# Designing a minibinder against a tail assembly chaperone

The target was the tail assembly chaperone from Salinicoccus roseus.

Target sequence: MTENKQNNVNQNNVVDLEFDDAYQDIGVRGEIFRLDLSDLALKKLSVRFRDTGIRLQELDTELNPDTATEEDIERIMDAIQSEMRQAIDKTFGEGEYDRLYKLAGGSTSNILKFINTVTNIIDDRREKQQKEAQQSKAQQHLKQKRRNAPKKTAGTKQ

Starting binder: MSEEEKEKKKAELYVNYAFSGKGGLGDIYAFVIKMRASGGKYSKEQKKELKDLLKEFVEKRKEYEKELEKIEKS

Structure prediction before any mutation:
Amino acid sequence: MTENKQNNVNQNNVVDLEFDDAYQDIGVRGEIFRLDLSDLALKKLSVRFRDTGIRLQELDTELNPDTATEEDIERIMDAIQSEMRQAIDKTFGEGEYDRLYKLAGGSTSNILKFINTVTNIIDDRREKQQKEAQQSKAQQHLKQKRRNAPKKTAGTKQ
Amino acid sequence: MSEEEKEKKKAELYVNYAFSGKGGLGDIYAFVIKMRASGGKYSKEQKKELKDLLKEFVEKRKEYEKELEKIEKS
Repeated sequence: MTENKQNNVNQNNVVDLEFDDAYQDIGVRGEIFRLDLSDLALKKLSVRFRDTGIRLQELDTELNPDTATEEDIERIMDAIQSEMRQAIDKTFGEGEYDRLYKLAGGSTSNILKFINTVTNIIDDRREKQQKEAQQSKAQQHLKQKRRNAPKKTAGTKQ
Repeated sequence: MSEEEKEKKKAELYVNYAFSGKGGLGDIYAFVIKMRASGGKYSKEQKKELKDLLKEFVEKRKEYEKELEKIEKS
């Protein structure tokens, strides 16, 4: 006997709640990099990528044609690559920078583009969470005022 | 402009500076990789080529810094 009763109770006292995923997948030439956006991971990611951005900007100021030797330039570019590798591997797992680098065709510019994409995803998720917390708080206060106030309490204020 | 709006614009500006056109970090790194594949010795002509790449990068950074100041003042 096949009994299919699971959906019969959805019509009156059930609100279907849809959750946002606690991750974001990033597609690069058909391959996936999964960004963990759980609350704990999001906090660590925000600090990590902000710090990476600061260090990259500091390193690029050392690329000075008047003072830097060829050895200095190679060291600075290696340091830039190391910062990007550390950020990617700590975020996505060991070996993930190398996988990304091959997909990027060996282009450092493409790696920087990927890092910026991750940073934007992190910032957007944090901003969304902030807005939803503020809006939920405001709605709770508004619901309390509606319950206690007449319907005609018009906002005549500017 | 709010500090949050300024920070977003500054991040977008940096991305454009780092990725756009000739003289970006990508060009310098590609040159370094090429020199390593060739044994790491720089001829007189290659030292000049690297110096020219760095000059282009510095000019792009100056433009970036000017635009950054506009955002800070807005």

All structures and binding effects here are model predictions, and experiments might show otherwise.

## The helical contact surfaces

Variant N16R+L54V behaved as an improved binder in the prediction. On binder helix 3, L54 had rested against target L63, P65 and I73; in a shifted pose, the shorter valine met target D60 and L63. On helix 1, N16 had no steady partner, and arginine only grazed target R126. The smaller side chain may have let the binder settle differently, though neither swap was tested alone. Both were carried forward.

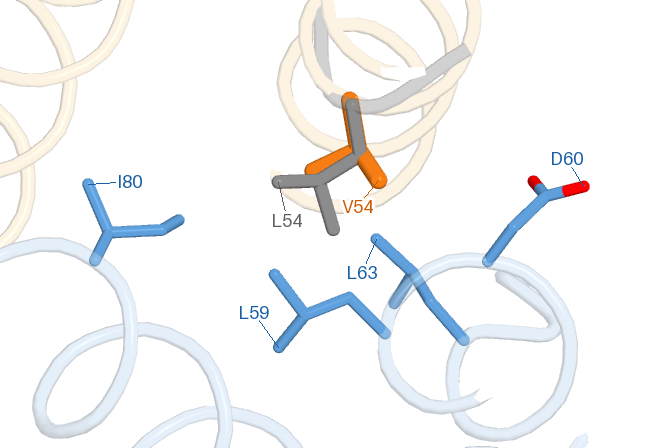
L54V near target L59, D60, L63 and I80, with the old side chain gray, the new one orange and target residues blue. In every panel, a dashed line is a polar contact in that particular model; the text goes by what most predictions agree on, which may be fewer bonds.

G26K+Y29F registered as making little difference to predicted affinity. On binder helix 2, phenylalanine kept the tyrosine's contacts with target Q81, M84, I111 and I115, suggesting that this mostly hydrophobic patch had little use for the hydroxyl. The lysine reached target I115 and T119 without evident benefit, and the pair was not kept.

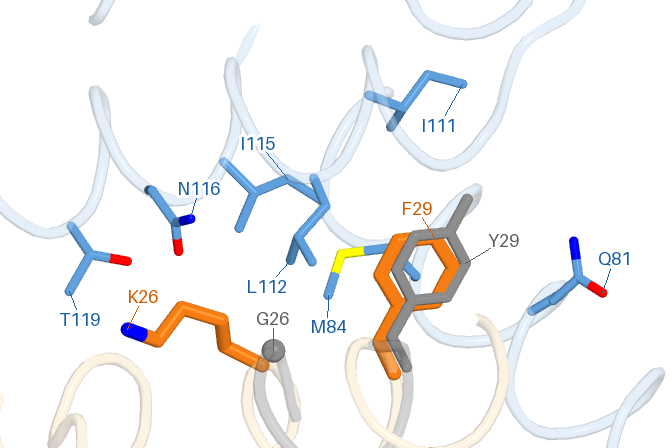
Y29F and G26K among target Q81, M84, I111, I115 and T119.

Given A30L+R36M+K47N, the binder was expected to bind far worse than the best design so far. No reliable pose emerged, leaving only the old contacts to interpret. Binder R36 had formed a salt bridge with target D78, binder K47 another with target E70, and binder A30 had touched target L112. Removing two positive charges from this acidic stretch was a plausible cause.

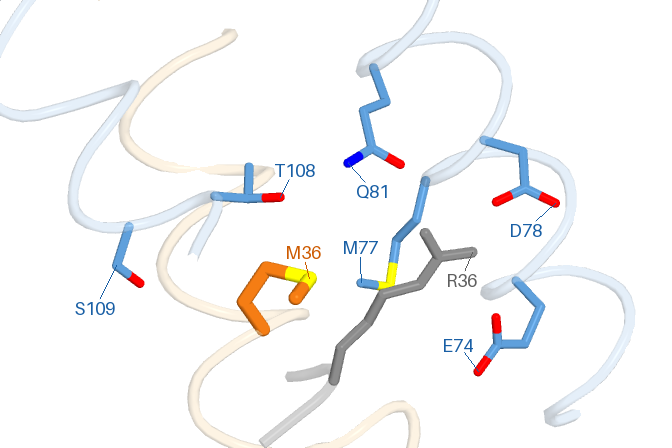
R36M with target E74, M77, D78 and Q81.

Candidate E12Q+L25Y+L50E was modelled as a severely compromised binder, and could not be placed with confidence. Binder E12 had lacked a steady partner, but L25 had lain against target E83 and M84, and binder L50 against target I73. Tyrosine may have crowded the first site, while glutamate would have brought a charge to the hydrophobic second.

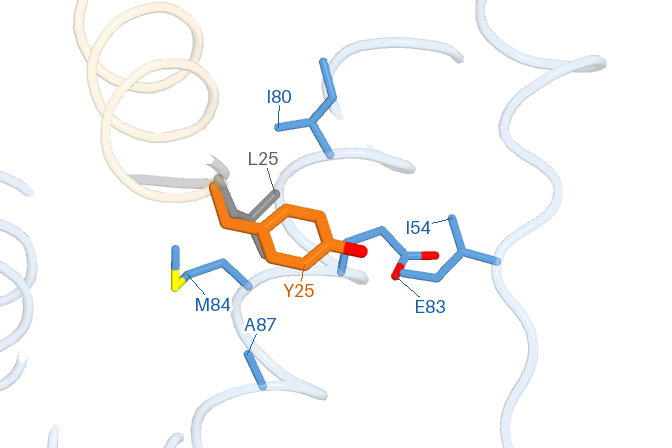
L25Y laid onto the earlier pose, beside target I80, E83 and M84.

## Helix 1 and the binder's loops

For E7G+Y14K+M35V, the prediction indicated about the same affinity. Binder Y14 had leaned on target F49 and K90, whereas the lysine, in a different pose, made a backbone hydrogen bond with target N116. Valine lost the methionine's contact with target M77, and binder position 7 had no steady partner either way. The contacts did not explain the even result, and nothing was kept.

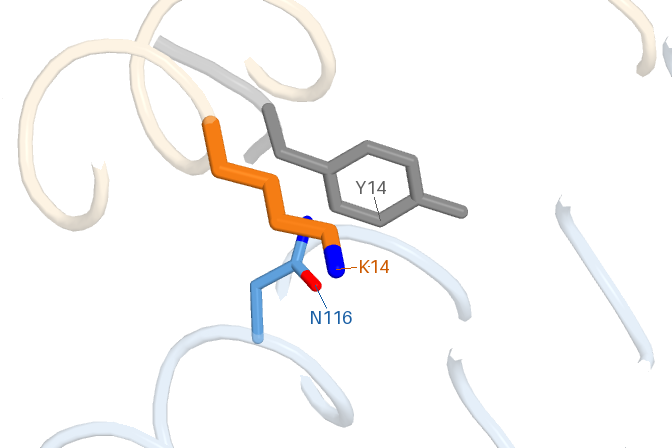
Y14K beside target N116.

With A11V+Y14T+K44P, the binder was predicted to bind much like the best design so far. The pose shifted, with valine against target L42 and threonine against target S46 and F49, while proline gave up the lysine's salt bridge to target D66. New packing may have offset the lost charge pair. These swaps were also left behind.

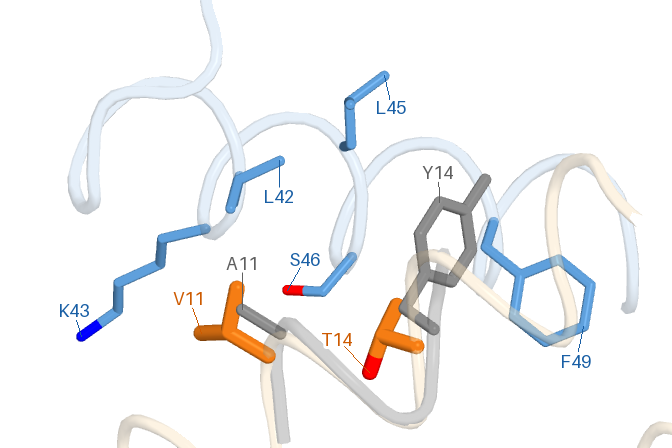
Y14T and A11V near target L42, L45, S46 and F49.

Variant A11E+F19K+Y42F came out as a weaker binder in the model. Binder F19 had nestled among target A87, I88, T91 and V118; as the pose shifted, lysine paired with target E127 instead. The glutamate only brushed target K43 and R126, and binder F42 preserved the tyrosine's contacts with target E70, I73, E74 and M77. Trading the hydrophobic packing of binder F19 for a salt bridge seemed the likeliest cost.

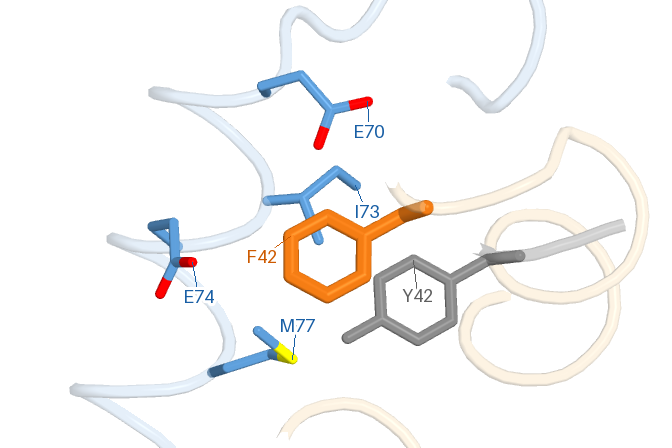
Y42F against target E70, I73, E74 and M77.

## Helix 3 and its neighbouring helices

A30F+L50N+F57L was flagged for a large loss of predicted affinity. The contact partners hardly explained it: phenylalanine still met target L112, asparagine target I73, and leucine target L56, now with I80 as well. A polar amide in hydrophobic surroundings, or a bulky ring replacing a methyl group, could nevertheless fit poorly against the same neighbours.

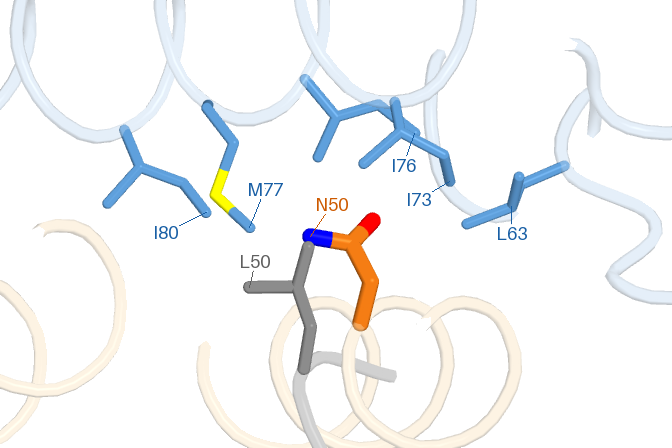
L50N among target L63, I73, I76, M77 and I80.

Given E12K+A18V+V54L, the binder was expected to hold the target less well. The pose shifted, and the restored leucine returned to target L63, P65 and I73. The lysine only skimmed target N116 and N120, and binder V18 target D60. This fitted a preference for valine at binder position 54, although other swaps again accompanied the change.

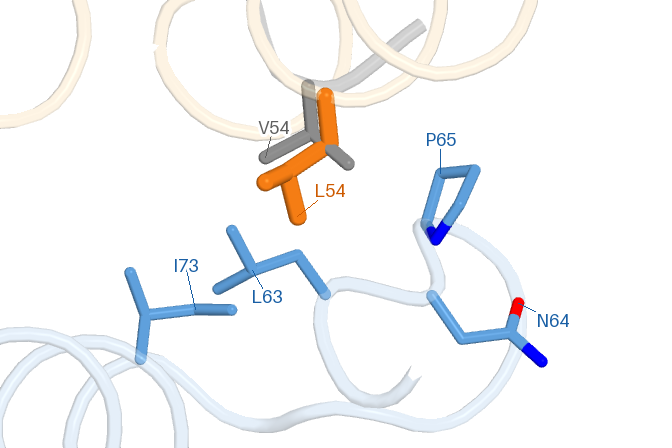
V54L beside target L63, N64, P65 and I73.

Candidate Y14M+G21T behaved as a poorer binder in the prediction. In a shifted pose, methionine touched target G53 in place of the tyrosine's partners, target F49 and K90. Threonine lost the glycine's faint contact with target D123. Since earlier candidates had tolerated lysine and threonine at binder position 14, the cost may have come from replacing a flexible loop glycine.

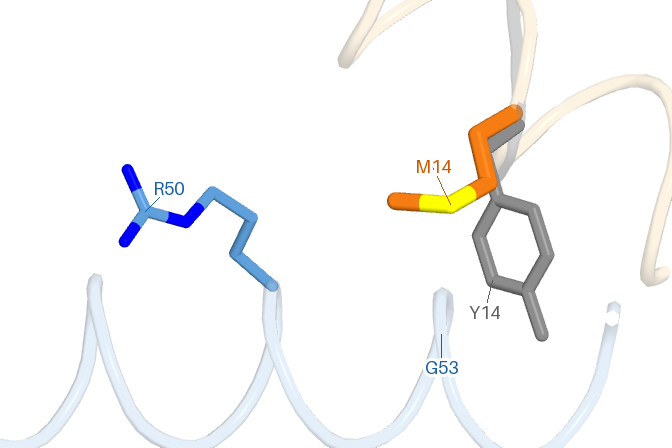
Y14M near target R50 and G53.

For V15S+A30T+L50W, the model signalled a steep drop in affinity and found no dependable pose. Binder V15, A30 and L50 had touched target I122, L112 and I73, respectively. Two of these hydrophobic contacts received polar side chains and the third a much larger ring, any of which might have disrupted packing. The best design so far still carried only N16R+L54V.

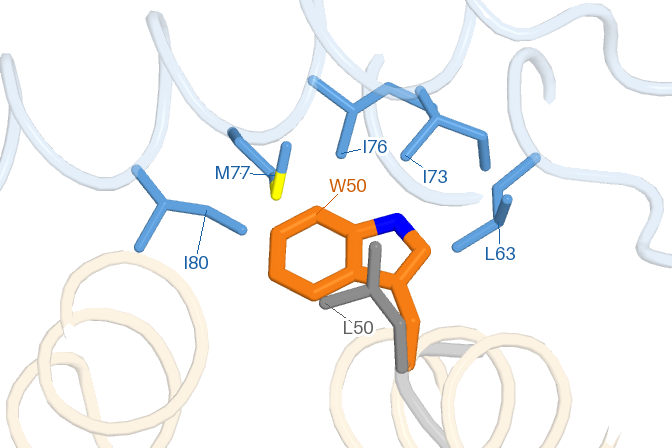
L50W laid onto the earlier pose, among target L63, I73, I76, M77 and I80.

## The loops flanking helix 2

With K10L+S20Y+V32I, the binder was predicted to bind better. Binder S20 had hydrogen-bonded to target D123. Tyrosine instead lay against target T91, V118, T119 and I122, with hydrogen bonds to target T91 and the A87 backbone, a site suited to a ring with a polar tip. The pose shifted, bringing binder F19 onto target F49. Isoleucine kept the valine's partners, target M77, I80 and Q81, and binder L10 made no steady contact. S20Y was therefore the likeliest contributor, though not isolated, and all three swaps were carried forward.

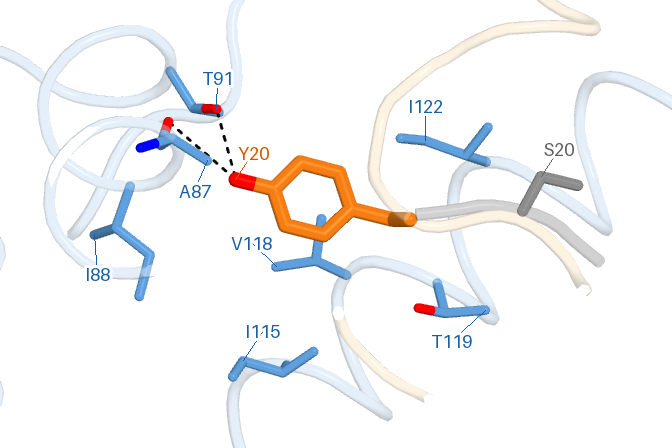
S20Y among target A87, T91, V118, T119 and I122.

Variant K41M+Y42Q was computed to be a much weaker binder. Binder Y42 had spread across target E70, I73, E74 and M77, and glutamine held none of these steadily. Methionine reached target E74, but binder I33 and M35 lost their contacts with target L112 and M77. The ring may have anchored both this loop and the adjoining end of helix 2.

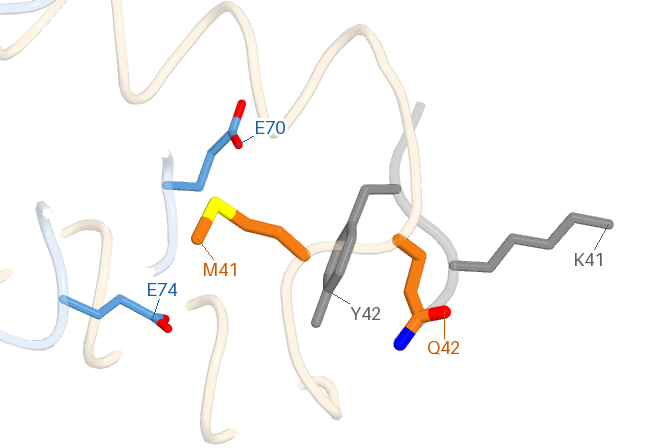
Y42Q and K41M near target E70 and E74.

Y17I+G40H+K47A drew a prediction of sharply reduced affinity, with no trustworthy pose. Binder Y17 had rested on target F49, and binder G40 had only grazed target E70 and E74. Binder K47 had laid its chain along target P65 and I73 while bonding to target E70 and the A68 backbone. Alanine could supply neither that reach nor that charge, though losing the ring or the loop glycine may also have mattered.

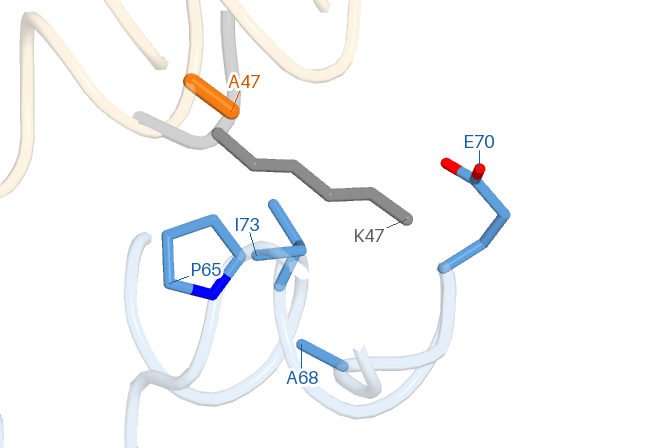
K47A laid onto the earlier pose, beside target P65, A68, E70 and I73.

## The faces of helices 2 and 3

Given Y29F+K55R+R61K, the binder was expected to bind more tightly. Binder K55 had simply touched target D60, whereas arginine added a salt bridge. Binder K61 stayed against target F49, R50 and G53 but lost the hydrogen bond to target Q57. Phenylalanine kept all the tyrosine's partners, as it had in the earlier neutral candidate, so the new charge pair seemed the most plausible gain. All three swaps were kept.

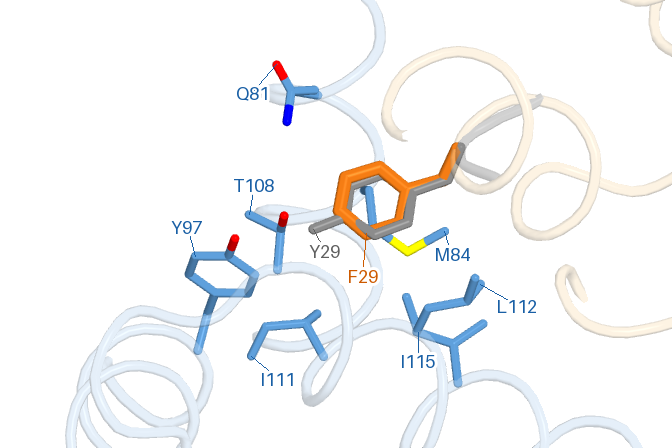
Y29F among target Q81, M84, I111, L112 and I115.

Candidate E12M+I33E+E67K was modelled as a weaker binder than the best design so far. Binder I33 had sat against target T108 and L112; in a different pose, glutamate hydrogen-bonded to target T108 but lost L112. Methionine picked up target T119, and binder position 67 remained without a steady partner. The hydrogen bonds probably did not repay the cost of putting a charge at a hydrophobic contact.

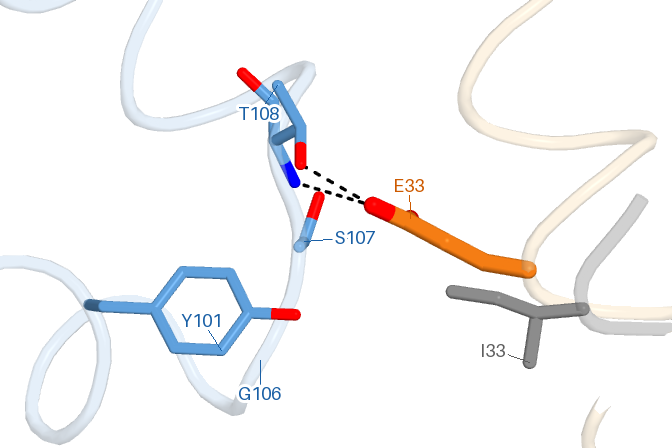
I33E near target Y101, G106, S107 and T108.

## The interface as a whole

The best design overall carried K10L+N16R+S20Y+Y29F+V32I+L54V+K55R+R61K. It was predicted to bind far better than the starting binder, with a confidently modelled interface.

Final binder: MSEEEKEKKLAELYVRYAFYGKGGLGDIFAFIIKMRASGGKYSKEQKKELKDLVREFVEKKKEYEKELEKIEKS

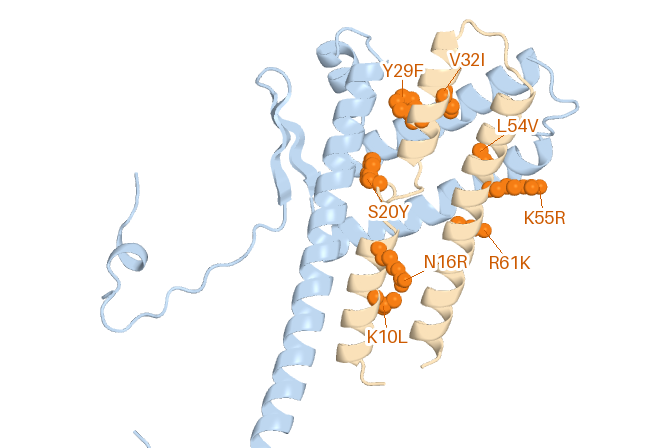
The final complex, with the target pale blue, the binder pale orange and side chains that differ from the start as orange spheres.

The predictions favored a hydrophobic face on binder helix 2, with L25, F29, A30, I32 and I33 covering target M77, I80, M84, I111, L112 and I115. Aromatic loop residues flanked it: binder F19 on target F49, binder Y20 by target T91 and V118, and binder Y42 across target I73 and M77. On helix 3, they favored binder L50, a compact V54 and F57 against target L63 and L56. Long basic side chains suited the acidic edges, with binder R36 at target E74 and D78, binder K47 by the target loop before E70, and binder R55 at target D60.

Because swaps always came in groups, the things to avoid remain inferences. The predictions disfavored candidates that put a charge at binder position 19 or 33, removed the ring at 42, enlarged A30, replaced L50 with something polar or bulky, or stripped the positive charge from R36 or K47.